Scientist: How does a nanobody grip a site where greasy and aromatic strands lie beside lysine-rich loops? The target is a DUF2116 family Zn-ribbon domain-containing protein from Flavobacteriia, and numbering runs sequentially along each chain, without an antibody scheme.

Target: MEKVCLCCKEKIKGRSDKKFCGDACRNEFHNTQNSPYNSLVRNTNRRLKKNYRILAEVALVGGKGRITKSNLIHKGFFFDLFTSIYKTQKGNDYYFIYDLGYLKIAPDLFVVVQKFK

Starting nanobody: QVQLVESGGGSVQAGGSLRLSCAASGYTFIIFAFGWFRQAPGKEREGVAALIKQLGSTYYADSVKGRFTVSLDNAKNTVYLQMNSLKPEDTALYYCAAVDDVVENLLSPSEYNYWGQGTQVTVSA

This is the structural model for those sequences.
Amino acid sequence: MEKVCLCCKEKIKGRSDKKFCGDACRNEFHNTQNSPYNSLVRNTNRRLKKNYRILAEVALVGGKGRITKSNLIHKGFFFDLFTSIYKTQKGNDYYFIYDLGYLKIAPDLFVVVQKFK
Amino acid sequence: QVQLVESGGGSVQAGGSLRLSCAASGYTFIIFAFGWFRQAPGKEREGVAALIKQLGSTYYADSVKGRFTVSLDNAKNTVYLQMNSLKPEDTALYYCAAVDDVVENLLSPSEYNYWGQGTQVTVSA
């Protein structure tokens, strides 16, 4: 496929020797080379933040509170990455990224909710 | 645990209006839907109105369609039942209920996990 940023793994454009999408990613990559444990944690947090932003668009930023599985896939949602699970009385699962979660309500449809603390 | 507290009940003459409120509170909770139910003396508890919290979808018993409206203030986690054109047969103890999952029949009491204590509505002829 196309060339990707060494830090964030997003597609980049430009010269064949370009390794980063911008200065922020270049600086982050350099800092994480000195601490591989921190690199794993920081990269995971970036993926969690992407998931959170996707759910926030559905639930918080003028969204209708629902989204199809097809749309989540199209947005690059990481289904294997969440922070907690809430199991309902019927045994179904809400998957949460922090305070935003989703529940399957039909074969290709999810509701997105925000929990109170 | 989720706690539900109803308010707004009282006595009115036929043709009058009342607005019931149900405030949901508790420690770390999730609500999928709210339901309003009522029980008259000697009768079984029956579904009146329901609302799916995140979707805004509403459902009503045939006996109250066009007269009652359920609504939600998401910021306050408070559901309302606006009751207009009240009739003596609307006299009952009104309950708020909530459930944390998708349900098949939003007006079935057996689908709901959490219940309020009830608020009395009395409609005189």
């Amino acid at each position: 496929m196309e060339k990707v940023c060494l830090c964030c793994k997003e597609k980049i454009k430009g010269r064949s020797d370009k390794k980063f999408c911008g200065d922020a990613c270049r600086n982050e990559f350099h800092n994480t080379q000195n601490s591989p444990y921190n690199s794993l944690v920081r990269n995971t947090n970036r993926r969690l933040k992407k998931n959170y932003r996707i759910l926030a668009e559905v639930a918080l930023v003028g969204g209708k509170g629902r989204i199809t599985k097809s749309n989540l896939i199209h947005k690059g949602f990481f289904f294997d990455l969440f922070t907690s699970i809430y199991k309902t009385q019927k045994g179904n699962d809400y998957y949460f990224i922090y305070d935003l979660g989703y529940l399957k309500i039909a074969p290709d449809l999810f509701v997105v909710v925000q929990k109170f603390k | 645990q989720v706690q539900l507290v109803e308010s707004g009940g009282g006595s009115v003459q036929a043709g009058g209006s009342l607005r019931l409120s149900c405030a949901a509170s508790g420690y770390t909770f999730i609500i999928f839907a709210f339901g309003w139910f009522r029980q008259a003396p000697g009768k079984e508890r029956e579904g009146v109105a329901a609302l799916i919290k995140q979707l805004g979808s509403t459902y009503y018993a045939d006996s109250v369609k066009g007269r009652f409206t359920v609504s939600l203030d998401n910021a306050k986690n408070t559901v309302y039942l606006q009751m207009n054109s009240l009739k003596p047969e609307d006299t009952a103890l009104y309950y708020c209920a909530a459930v944390d999952d998708v349900v098949e029949n939003l007006l079935s009491p057996s689908e709901y996990n959490y219940w309020g204590q009830g608020t009395q509505v009395t409609v005189s002829a």

Colleague: Nonpolar surface needs covering, while polar groups need partners or access to water. Every structure and effect here comes from a computed prediction of the interface, not from measurement.

Scientist: What about I30V/Y114F? In CDR1, Ile30 rests on the target's Tyr86, Tyr94 and Phe96; in CDR3, Tyr114 grazes its Tyr86 and Gln89.

Colleague: The pair is predicted to be tolerated, with no real change, so the start remains the baseline. Valine reaches the same aromatic rings, suggesting that a smaller aliphatic group suffices. Phe114 only brushes the target's Gln89.

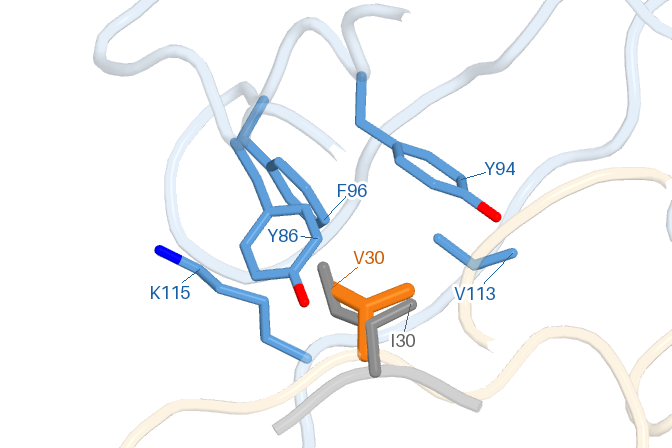
I30V beside the target's Tyr86, Tyr94 and Phe96, with the old side chain gray, the new one orange and target residues blue. These views use one predicted model apiece and draw its polar contacts as dashes; the text goes by what most predictions agree on, which may be fewer bonds.

Scientist: And T28I/N113S? Thr28 in CDR1 lies against the target's Lys115, and Asn113 in CDR3 against its Gln89.

Colleague: Predicted affinity holds level, and the baseline stands. Ile28 keeps the same partner, while Ser113 hydrogen-bonds to the target's Gln89, perhaps too exposed a bond to add much.

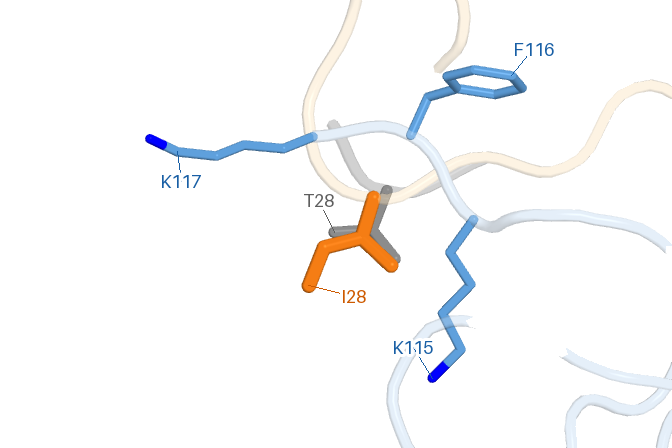
T28I with the target's Lys115, Phe116 and Lys117.

Scientist: What does T28E/I31F do? Thr28 has that contact with the target's Lys115, while Ile31, also in CDR1, has no consistent partner.

Colleague: This variant ranks better and becomes the baseline. Glu28 only skims the target's Tyr86 and Phe116, and Phe31 has no stable contact. The binder's Phe32 gains the target's Leu103, while framework Asn77 leaves its Phe116. An acid may suit the nearby lysines, but the contacts don't explain the gain.

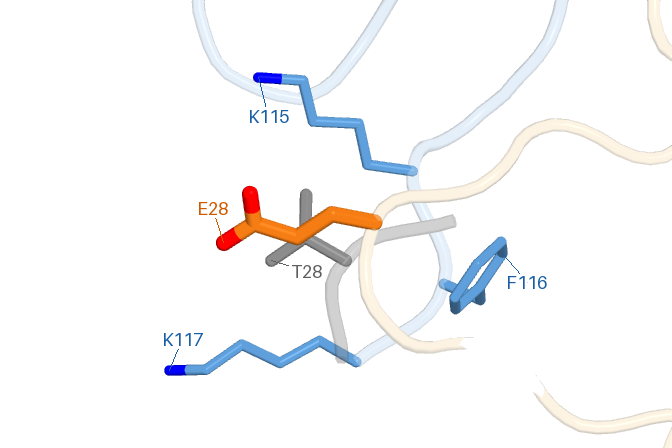
T28E near the target's Lys115, Phe116 and Lys117.

Scientist: How about D101W/E111D in CDR3? Asp101 hydrogen-bonds to the target's Thr88 and Asn92 and touches its Lys90, which forms a salt bridge with the binder's Glu111.

Colleague: Predicted affinity falls. Trp101 spreads over that loop without the hydrogen bonds, and the shorter Asp111 loses the bridge. The binder's Phe32 also leaves the target's Leu103 and Ile105. Bulk seems a poor substitute for polar pairing, though either mutation could be responsible.

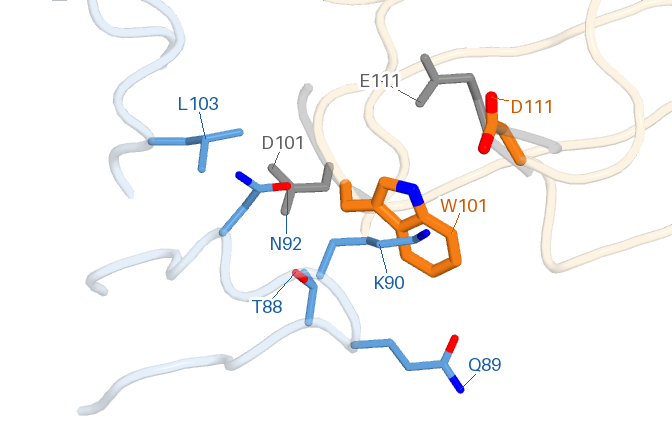
D101W/E111D with the target's Thr88, Gln89, Lys90 and Asn92.

Scientist: What happens with F32Y/Q54F? Phe32 sits on the target's Leu103, Ile105 and Val111, and Gln54 in CDR2 on its Val111 and Val113.

Colleague: It underperforms in silico. Phe54 meets the target's Ala59, Leu100 and Val112 through Gln114, but Tyr32 makes only glancing contacts. The binder may settle differently with this combination, which leaves neither mutation individually to blame.

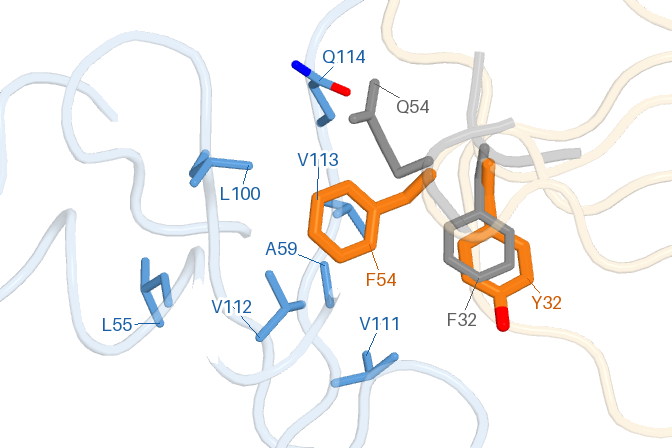
Q54F/F32Y, with the old binder laid onto the new pose, near the target's Ala59, Leu100 and Val111 through Gln114.

Scientist: And E28Y/F29L? Both CDR1 residues lightly touch the target's Tyr86 and Phe116.

Colleague: That ranks worse. Tyr28 leans on the target's Lys115 and makes a backbone hydrogen bond with its Phe116, which Leu29 also contacts. Losing the acid, or Phe32's hold on the target's Leu103, may outweigh those additions.

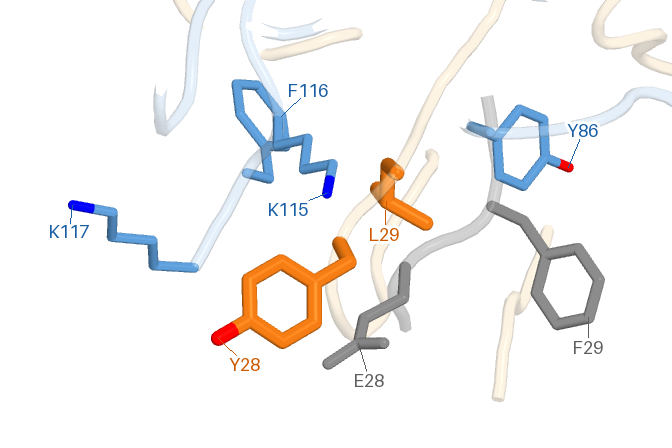
E28Y/F29L beside the target's Tyr86, Lys115, Phe116 and Lys117.

Scientist: What of Q54R/D101E? Gln54 lies on the target's Val111 and Val113, and Asp101 bonds to its Thr88 and Asn92.

Colleague: The pair is predicted to impair binding severely, and no reliable arrangement emerges. Possibly arginine brings an unwelcome charge to the valines, or glutamate is too long for aspartate's hydrogen bonds.

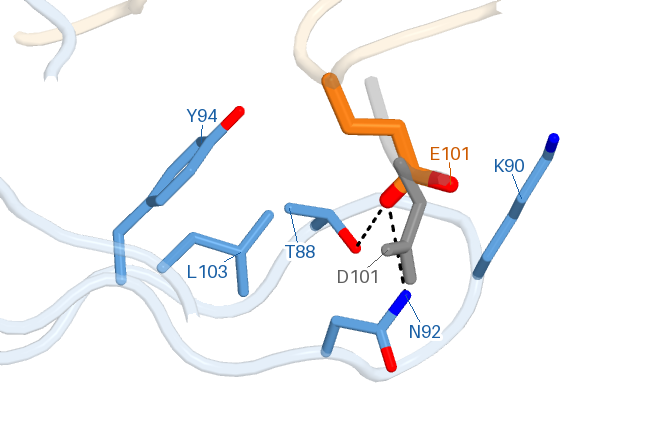
D101E with the target's Thr88, Lys90 and Asn92.

Scientist: How does E28T/L55S fare? Glu28 skims the target's Tyr86 and Phe116, while the binder's Leu55, in CDR2, nestles against the target's Arg66 and Val111.

Colleague: Predicted affinity falls sharply, and the model cannot place the binder with confidence. The starting design docks with Thr28, so I suspect the loss of leucine's nonpolar cover, although it isn't tested alone.

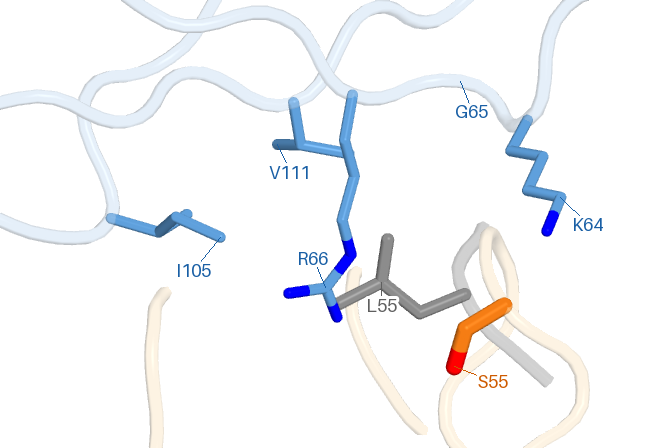
L55S near the target's Arg66, Ile105 and Val111.

Scientist: And F29D/D101S? Phe29 brushes the target's Tyr86 and Phe116, and Asp101 bonds to its Thr88 and Asn92.

Colleague: This is predicted to be highly damaging, with no dependable complex to inspect. Serine may fall short of those polar partners, and replacing an aromatic ring with a charge could unsettle CDR1.

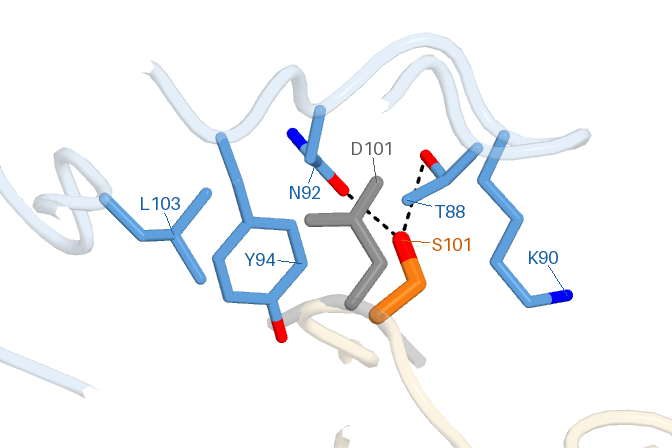
D101S with the target's Thr88, Lys90 and Asn92.

Scientist: What about Q54F/V102I? Gln54 contacts the target's Val111 and Val113. Val102 in CDR3 touches its Ile105 and bonds through the backbone to its Lys90.

Colleague: It outperforms the baseline in silico and replaces it. Phe54 lies on the target's Val113 and Gln114, with a backbone bond to its Gly65. Ile102 keeps valine's contacts and adds the target's Asn92 and Leu103. The binder's Glu28 and Ser25 also engage the target's tail, though a few contacts elsewhere lapse. Fuller nonpolar packing plausibly helps, but Q54F also appears in a variant that ranks worse, so context seems to matter.

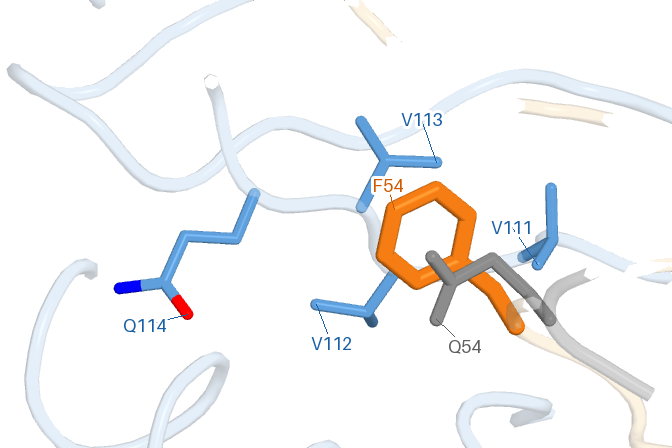
Q54F beside the target's Val111, Val112, Val113 and Gln114.

Scientist: And I52L/K53S? Neither CDR2 residue keeps a regular contact with the target.

Colleague: These mutations are predicted to be advantageous, and both carry forward. Neither new residue engages the target, but the binder's Glu28 gains a salt bridge to the target's Lys115. The effect looks indirect, perhaps through loop shape or less positive charge near a basic surface.

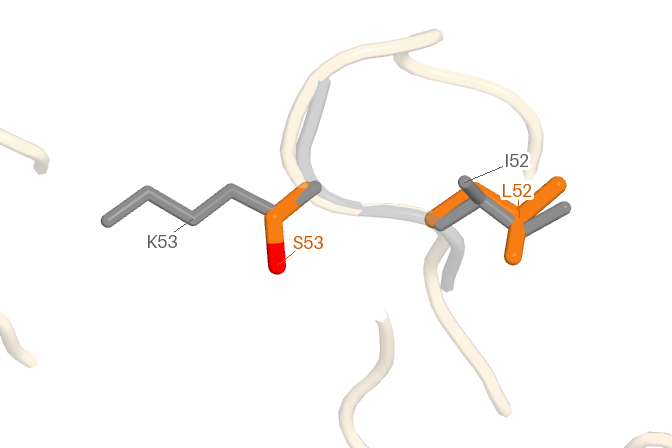
I52L/K53S, with no target residue close enough to be drawn.

Scientist: What does F54S/V103D do? Phe54 covers the target's Val113 and Gln114 and bonds to its Gly65 backbone. The binder's Val103, in CDR3, grazes the target's Lys90.

Colleague: It ranks far worse. Ser54 hydrogen-bonds to the backbone of the target's Val112, but the ring's packing is gone, and Asp103 forms no bridge to the target's Lys90. The binder's Phe32 and Leu55 lose contact with the target's Leu103 and Ile105, respectively. New polar bonds apparently cannot make up for the lost packing.

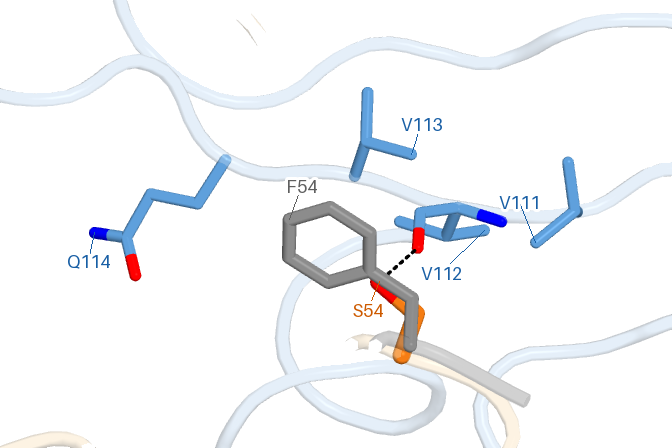
F54S with the target's Val111, Val112, Val113 and Gln114.

Scientist: How about G26S/F32A in CDR1? Gly26 just reaches the target's Phe116, and Phe32 rests on its Leu103.

Colleague: Predicted affinity falls steeply, leaving no trustworthy pose. Alanine may leave a hollow where the ring sits, or serine may restrict a bend that glycine allows.

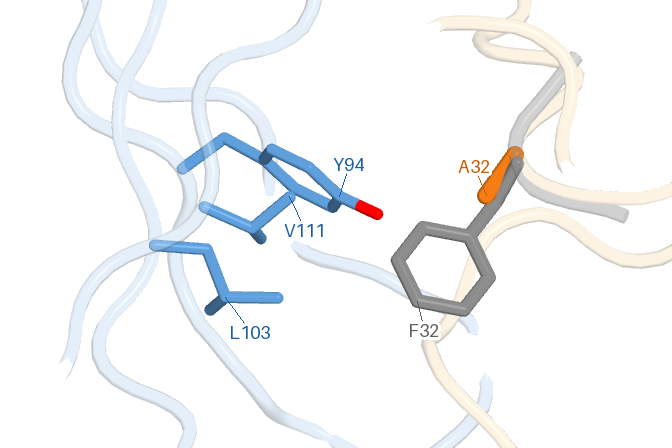
F32A near the target's Tyr94, Leu103 and Val111.

Scientist: And E28T/I102V? Glu28 has its salt bridge to the target's Lys115 and a backbone bond with its Phe116. Ile102 touches the target's Asn92, Leu103 and Ile105 and bonds to its Lys90.

Colleague: Restoring these starting residues is predicted to impair binding greatly. Thr28 hardly meets the tail, and Val102 keeps only the backbone bond. Charge pairing and packing disappear together, so both probably contribute, in unknown shares.

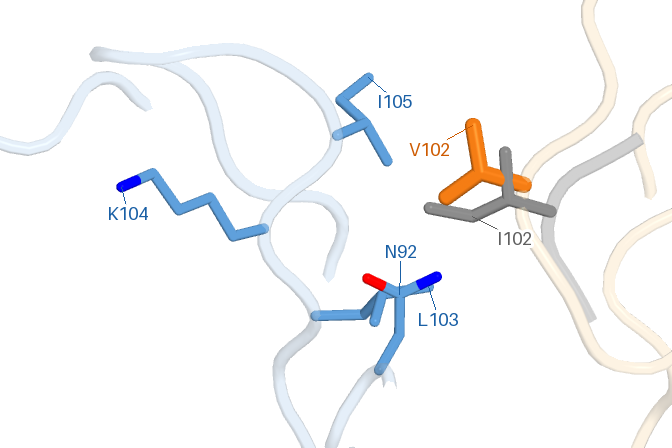
I102V beside the target's Asn92, Leu103, Lys104 and Ile105.

Scientist: What about F32Y/I102L? Both old residues contact the target's Leu103, and Ile102 also reaches its Lys90, Asn92 and Ile105.

Colleague: The variant ranks about level, so the baseline stays. Tyr32 retains its partner, and Leu102 loses only the target's Ile105. Similar size seems enough here, and tyrosine's hydroxyl evidently can be accommodated in this setting.

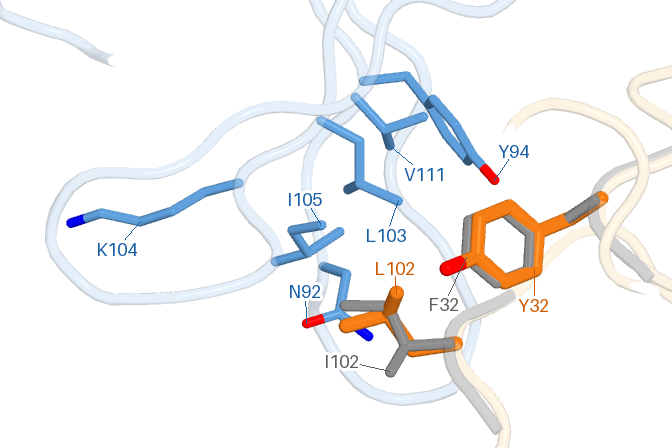
I102L/F32Y with the target's Asn92, Tyr94, Leu103, Ile105 and Val111.

Scientist: Which design comes out best overall?

Colleague: The one carrying T28E/I31F/I52L/K53S/Q54F/V102I, which ranks far better than the start and has a confidently predicted interface.

Final nanobody: QVQLVESGGGSVQAGGSLRLSCAASGYEFIFFAFGWFRQAPGKEREGVAALLSFLGSTYYADSVKGRFTVSLDNAKNTVYLQMNSLKPEDTALYYCAAVDDIVENLLSPSEYNYWGQGTQVTVSA

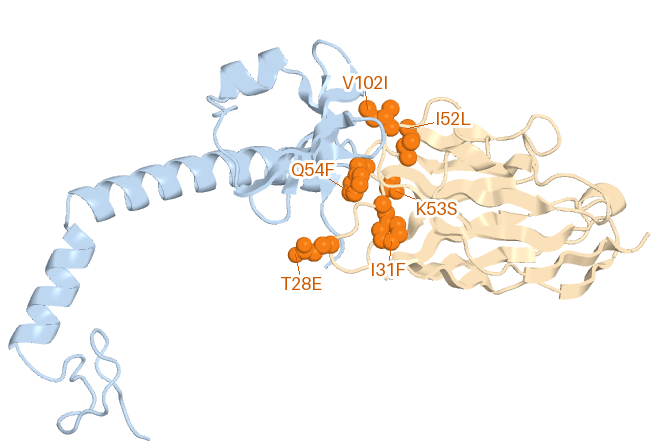
The whole final complex, with the target pale blue, the binder pale orange and side chains that differ from the start as orange spheres.

Scientist: So what does this target want from a binder?

Colleague: The predictions favor nonpolar cover on the strands. That means isoleucine or valine at binder position 30 for the target's aromatic cluster, an aromatic ring at 32 and isoleucine or leucine at 102 for its Leu103, phenylalanine at 54 for its Val113, and leucine at 55 for its Ile105 and Val111. The binder's Phe29 and Phe31 meet the target's Phe116.

They also favor well-placed acids: the binder's Glu28 for the target's Lys115, Glu111 for its Lys90, Asp101 for its Thr88 and Asn92, and Asp100, never varied, for its Tyr86. Leucine at 52 with serine at 53 seems to help indirectly.

Because the mutations come in pairs, individual roles remain inferences. Still, the predictions argue against replacing Asp101, removing the acid at 28, shortening Glu111, putting a positive charge at 54, or shrinking 32, 54 or 55 to alanine or serine.